A leucine on a helix, with a glutamine, a glutamate and an aspartate nearby, gave this site a hydrophobic center in polar surroundings. The target was the UPF0125 protein DEO98_04195 from Legionellales, and the binder was a nanobody.

Target sequence: MHFVCALRNSMVKIEIAYVAQNQAYFYQILELPVNTTVEQALELSDIYCNFPETKTLTVGIFAKAVSRTQLLVTGDRIELYRPLTLNPKDRRKLLSKSSKKA

Starting nanobody: QVQLQESGGGLVQAGGSLRLSCAASGTIFSINPYGWYRQAPGKEREFVAAISSGGVTVYADSVKGRFTISRDNAKNTVYLQMNSLKPEDTAVYYCAVRVRRPGGIYGKDYWGQGTQVTVSS

Folding the sequences together gives this model.
Amino acid sequence: MHFVCALRNSMVKIEIAYVAQNQAYFYQILELPVNTTVEQALELSDIYCNFPETKTLTVGIFAKAVSRTQLLVTGDRIELYRPLTLNPKDRRKLLSKSSKKA
Amino acid sequence: QVQLQESGGGLVQAGGSLRLSCAASGTIFSINPYGWYRQAPGKEREFVAAISSGGVTVYADSVKGRFTISRDNAKNTVYLQMNSLKPEDTAVYYCAVRVRRPGGIYGKDYWGQGTQVTVSS
């Protein structure tokens, strides 16, 4: 793990996950420089192109809302939350690793 | 069919400047993020800079403040303006694009052939 990482302390590896109202699932892994913000990662990802509604959604990491200006660390998973409801099925998908799209 | 062609490399003295270009074809340029990477002899390839479809940029700490990535959607070209060059910047520079693969798998990277940048002291 540690040696294979080859990330020269200058990079972070993060995930982005989102479940749309129609149950479509978005999952993406990015490697980005240290000091990259949540918003920079979202902009460099495919999420806004595929799901434009996410531009204004609340973002969270580990089930806690975070600022889009928060700096990322390796292992962070950025999650986008629809404001109307988070039924148990959608919440489970956002917190789960089972829908790997790699 | 995705093709990236870098140009603009060369020999330059420390403190000098170069502008790299990356011409892209075979994909819809305006919707893809692009990046620059570099590889020095005997070293692993390292991230230099990336730019999103919306123009948002990120930089490796080693080049921040000296290098500027930009894009021109009308010319299907990505640029890397390199100022205040140091001998440590000597490397082959590669342009890259991340294009989403069929079946919803996270995107596929395509690479150019690279352009040599040599910074003499």

Numbering is sequential along each chain, not by an antibody scheme. At the start, the binder's CDR2 lay against that leucine, target L44, and its neighbors Q40 and E43. Framework residue F47 rested on target M11 and P33, while CDR3 reached target Q28, I29 and N50.

All structures and binding outcomes here were computational predictions, and none was measured. Each variant was made from, and compared with, the best design so far, called the reference. Swaps always refer to the binder.

## Variant 1: P33E

Glutamate replaced a CDR1 proline that only grazed target L44. Predicted affinity fell sharply, and no reliable pose was found. The swap may have put a negative charge too close to that leucine and to the acidic target E43.

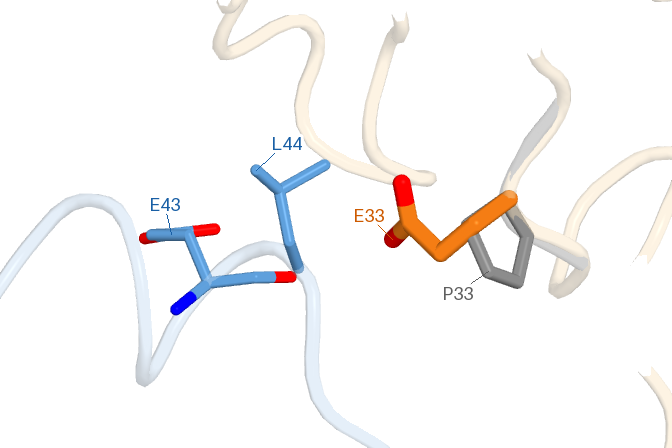
P33E laid onto the reference pose near target E43 and L44, with the old side chain gray, the new one orange and target residues blue. Only one of the repeated predictions is pictured each time, with dashes for its possible hydrogen bonds; only those that persist from model to model count as bonds in the text.

## Variant 2: R100Y and I105L

In CDR3, R100 had hydrogen-bonded to target N50, and I105 had brushed target K101. The pair was computed to be highly unfavorable, leaving the binder's placement uncertain. Loss of the arginine's charge or hydrogen bond was a plausible cause, though the two swaps could not be separated.

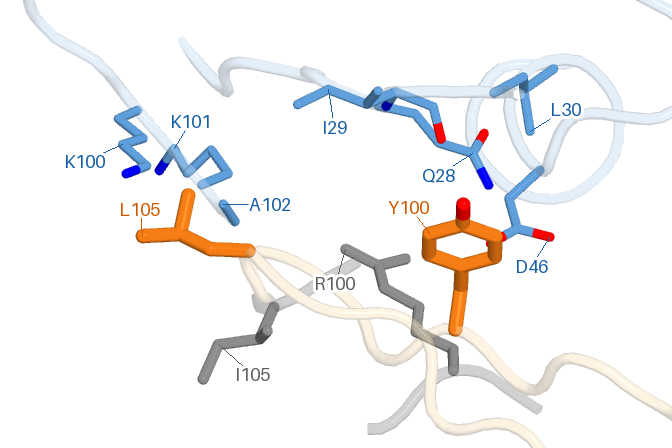
R100Y and I105L laid onto the reference pose, with target Q28, I29, L30, D46, K100, K101 and A102.

## Variant 3: V56A

V56 in CDR2 sat against target Q40 and E43. With alanine there, predicted binding was much weaker and the complex could not be modelled with confidence. Valine's two methyl groups probably covered the nonpolar stems of these polar side chains in a way alanine could not.

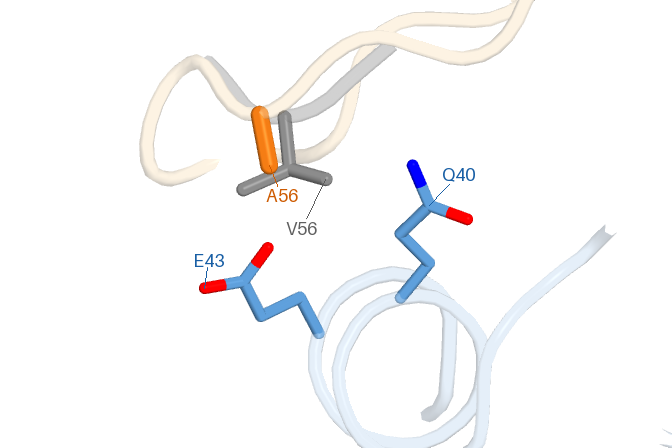
V56A beside target Q40 and E43.

## Variant 4: V56L and Y106T

This variant lengthened the valine lying on target Q40 and E43 and shortened the CDR3 tyrosine lying on target Q28 and I29. Predicted affinity dropped steeply, with no dependable pose. Leucine may have fitted the helix poorly, the aromatic ring may have been missed, or both.

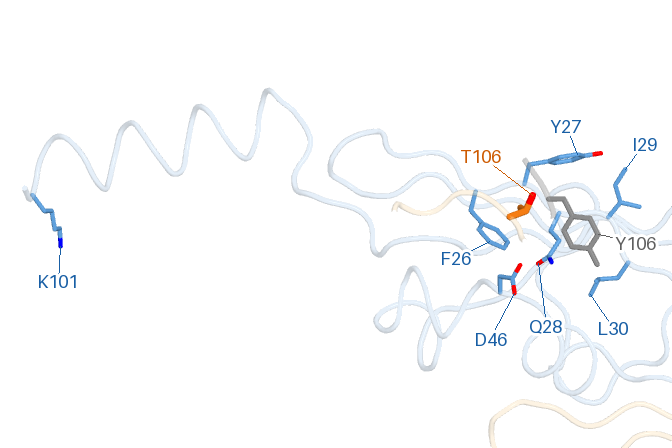
Y106T with target F26, Y27, Q28, I29, L30, D46 and K101.

## Variant 5: G54S

G54 in CDR2 made only marginal contact with target E43. Serine strengthened predicted binding, and this variant became the reference. S54 hydrogen-bonded to target E43, a natural pairing of hydroxyl and carboxylate. The pose also shifted: S52 lost its packing against target L44, and Y106 came away from target Q28 and I29. The new bond and placement apparently outweighed those losses.

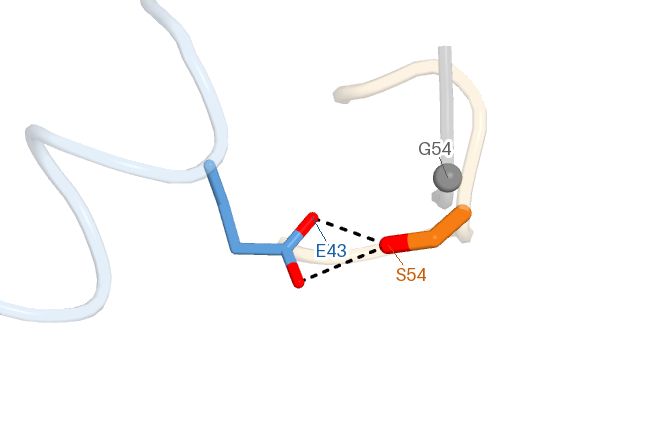
G54S beside target E43.

## Variant 6: A50T and R98K

A50 in CDR2 rested on target L44, while R98 in CDR3 skimmed target Q28. Swapping both was computed to be strongly unfavorable and gave no trustworthy complex. Threonine's branch might have crowded the leucine, but the shorter side chain at 98 could equally have been responsible.

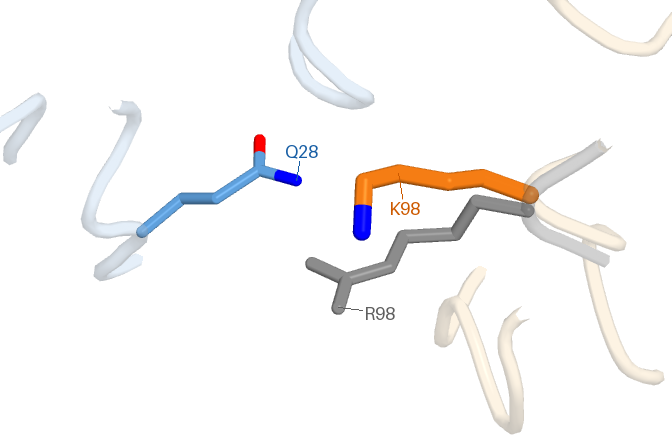
R98K laid onto the reference pose near target Q28.

## Variant 7: S52P

S52 in CDR2 both leaned on target E43 and hydrogen-bonded to it. Predicted binding was far weaker with proline, and the binder had no clear placement. Proline cannot donate a hydrogen bond and restricts the backbone, so it probably removed a partner for the glutamate and may have distorted the loop.

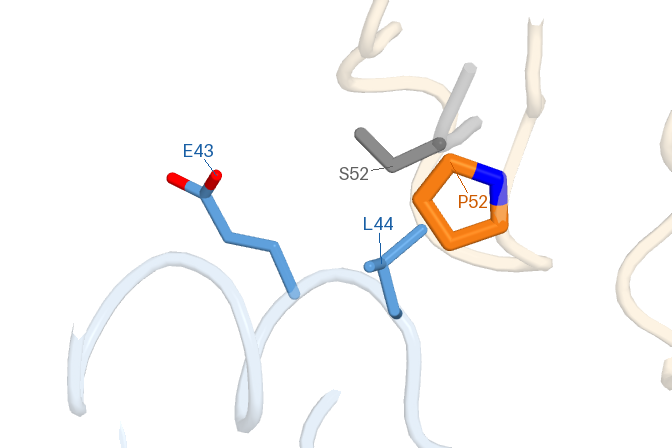
S52P with target E43 and L44.

## Variant 8: R100Q

In the current reference, R100 formed a salt bridge with target D46. Glutamine brought a large fall in predicted affinity and no reliable pose. Because glutamine can still make hydrogen bonds, the result suggested that positive charge mattered here.

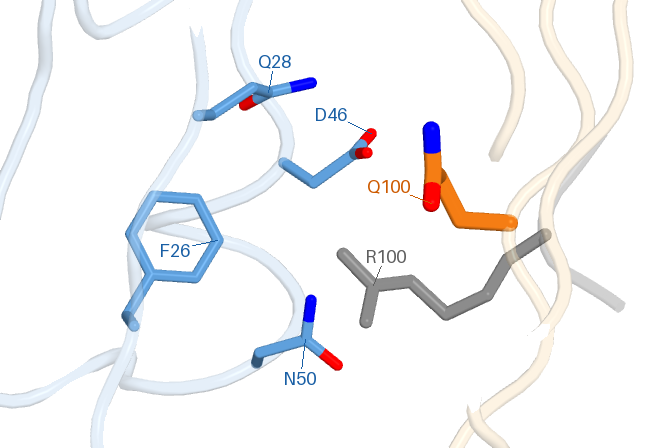
R100Q laid onto the reference pose, with target F26, Q28, D46 and N50.

## Variant 9: R100K

Lysine replaced the same arginine, the partner of target D46. The swap was computed to be favorable and joined G54S in the reference. K100 lay against target C49 instead of making the salt bridge. Meanwhile, R98 gained a hydrogen bond to the backbone of target L44, and I105 settled on target F26. Unlike glutamine or tyrosine, lysine kept the charge, and its smaller tip may have let CDR3 seat more closely.

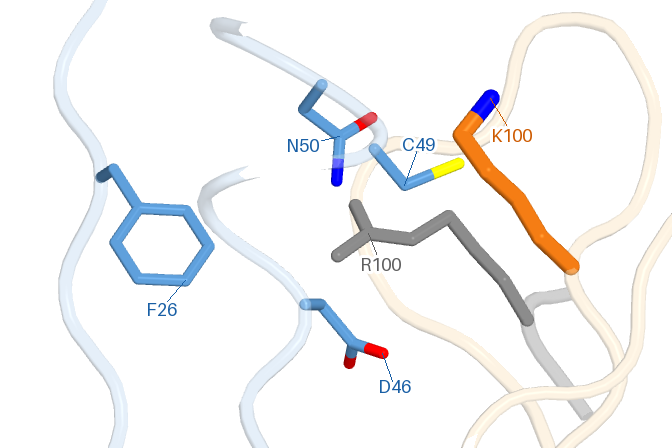
R100K with target F26, D46, C49 and N50.

## Variant 10: R98K

R98 now held both the backbone hydrogen bond to target L44 and a salt bridge with target D46. Predicted affinity fell heavily with lysine, and no convincing pose emerged. Charge alone seemed insufficient here: arginine's broad guanidinium group can bridge two partners that lysine's single amine may not span.

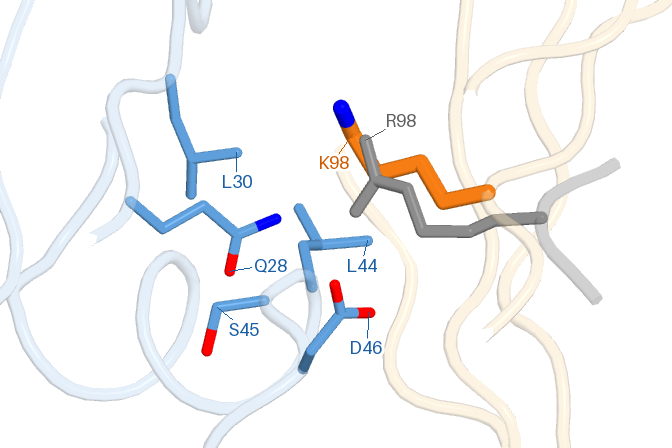
R98K with target Q28, L30, L44, S45 and D46.

## Variant 11: P33V and I105Y

Binder P33 by now rested on target L44. I105 lay against target F26 and N50, with a backbone hydrogen bond to the latter. Predicted affinity rose, and both swaps entered the reference.

V33 kept the leucine contact. Y105 kept the isoleucine's contacts and added target A24 and F51, while binder N32 gained a hydrogen bond to target D46. The larger ring plausibly suited this aromatic patch, and valine, unlike glutamate, kept position 33 nonpolar. Neither swap was tested alone, so neither could take the credit.

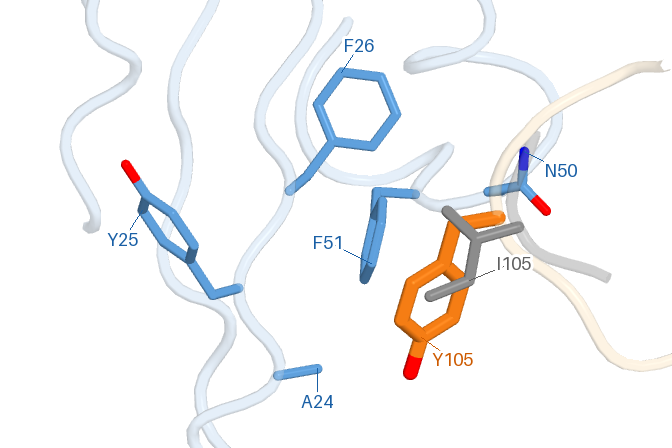
I105Y with target A24, Y25, F26, N50 and F51.

## Variant 12: V56A

Alanine was tried in the updated reference, where V56 still touched target Q40 and E43. Predicted binding was weaker, though by less than in variant 3. A56 retained target E43 but lost Q40, supporting the idea that valine's branches spanned the two.

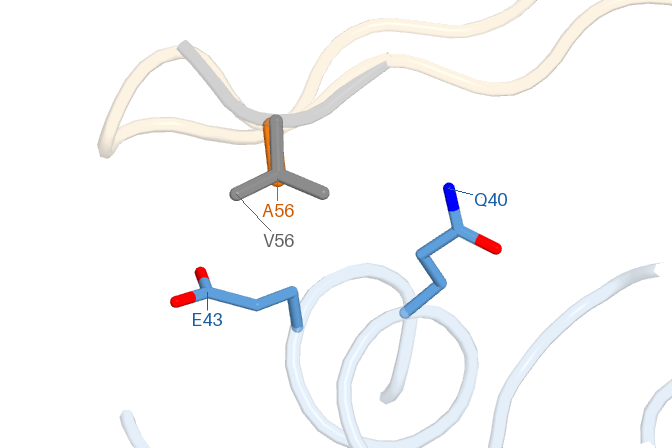
V56A next to target Q40 and E43.

## Variant 13: V58M

V58 in CDR2 nestled among target P33, Q40 and L44. Methionine was computed to be very unfavorable. It kept those contacts and even added target T36, but F47 parted from target M11 and V56 from target Q40. The longer side chain probably pushed its neighbors off the surface.

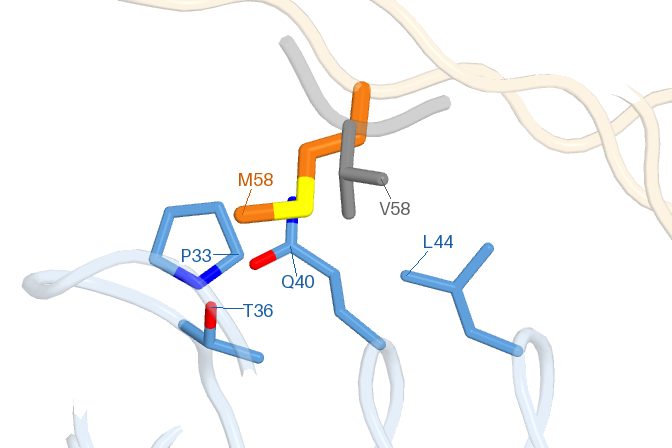
V58M among target P33, T36, Q40 and L44.

## Variant 14: G104Q

G104 in CDR3 lay just within reach of target N50. Predicted affinity was essentially unchanged with glutamine, and the reference was retained. Q104 made the same faint contact, suggesting that its side chain pointed mostly into solvent.

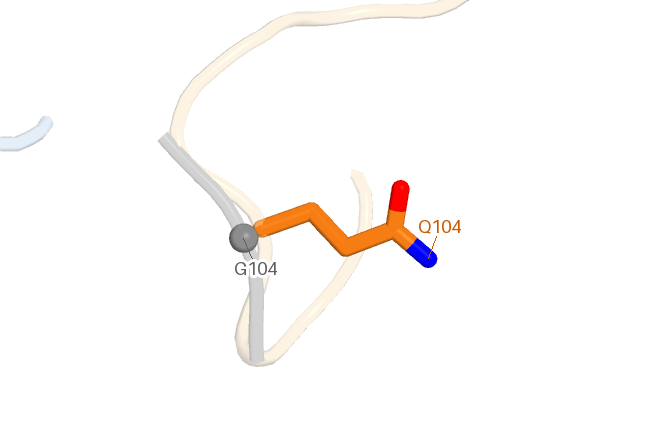
G104Q, with no target residue close enough to be drawn.

## Variant 15: N32S and R98L

N32 in CDR1 hydrogen-bonded to target D46 and the backbone of target S45, and R98 to the backbone of target L44. Replacing both made predicted binding much weaker and left the pose unresolved. Serine may have been too short for the asparagine's bonds, and a leucine side chain can form none, but the share of each swap was unknown.

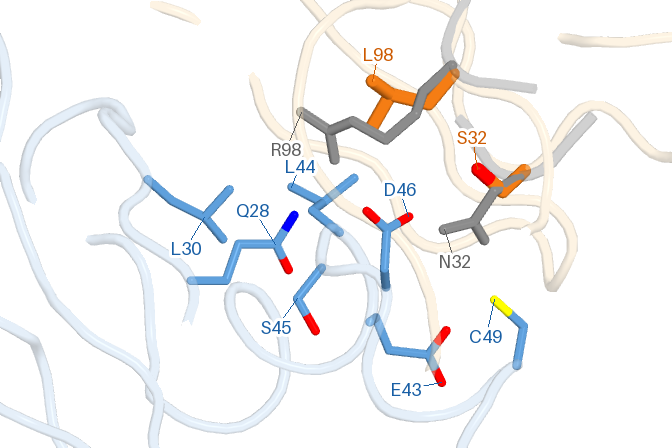
N32S and R98L laid onto the reference pose, with target Q28, L30, E43, L44, S45, D46 and C49.

## Variant 16: G104R

Arginine took the place of the glycine that grazed target N50. Predicted binding stayed about level, and the swap was not carried forward. R104 scarcely engaged that asparagine, consistent with an exposed position. Y105 lost its contact with target F26, and the contacts did not explain why that cost so little.

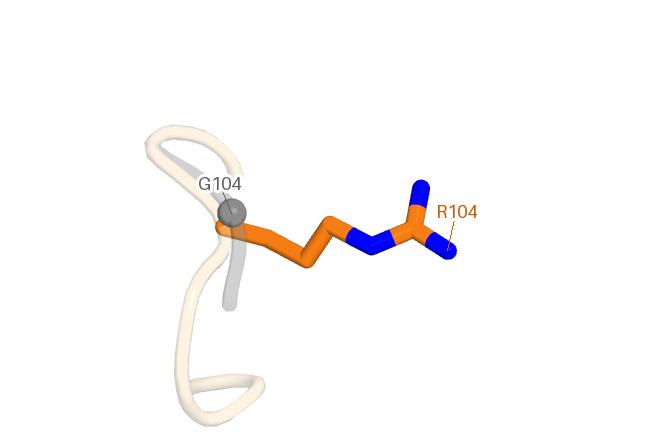
G104R, with no target residue near enough to be shown.

## Variant 17: V56R

This swap put a long, positive side chain where valine met target Q40 and E43. Predicted affinity fell a long way, and no credible pose remained. Although the glutamate offered an opposite charge, the position seemed to need valine's compact shape, in keeping with the alanine and leucine variants.

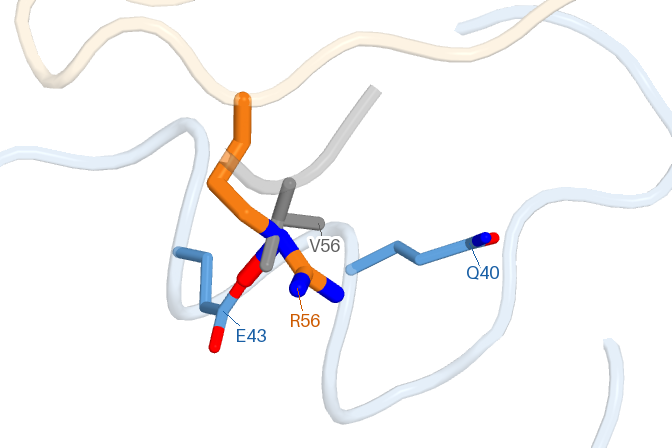
V56R beside target Q40 and E43.

## The final design and what the target favored

The best design was variant 11, carrying P33V, G54S, R100K and I105Y. Its predicted binding was far stronger than that of the starting nanobody, and its interface was modelled with confidence.

Final nanobody: QVQLQESGGGLVQAGGSLRLSCAASGTIFSINVYGWYRQAPGKEREFVAAISSSGVTVYADSVKGRFTISRDNAKNTVYLQMNSLKPEDTAVYYCAVRVKRPGGYYGKDYWGQGTQVTVSS

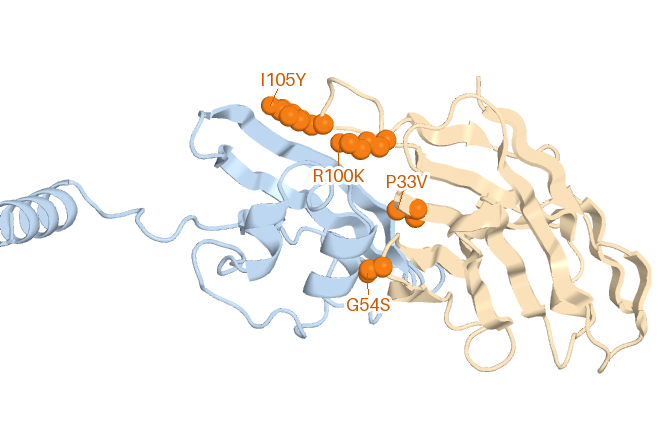
The whole final complex, with the target pale blue, the binder pale orange and the side chains that differ from the start as orange spheres.

Against the target helix, the predictions favored compact nonpolar side chains. Binder V33, A50 and V58 surrounded target L44, and V56 covered target Q40 and E43. The small hydroxyl residues S52 and S54 hydrogen-bonded to target E43, the backbone of T57 held target Q40, and F47 extended the packing to target M11 and P33.

Around the loop after the helix, they favored hydrogen-bond donors and well-placed positive charge. N32 and the backbone of G107 engaged target D46. Arginine was preferred at 98, bonded to the backbone of target L44, but lysine at 100, which ended up bonded to target N50. Aromatic side chains completed the interface, with Y105 on target A24, F26, N50 and F51, and Y106 on target F26 and Y27. Position 104 tolerated larger side chains without benefit.

The predictions argued against an acid at 33, proline at 52, a smaller or much larger residue at 56, methionine at 58, lysine at 98 and loss of the charge at 100. Overall, they favored side chains that fitted their own spot while leaving the helix closely covered.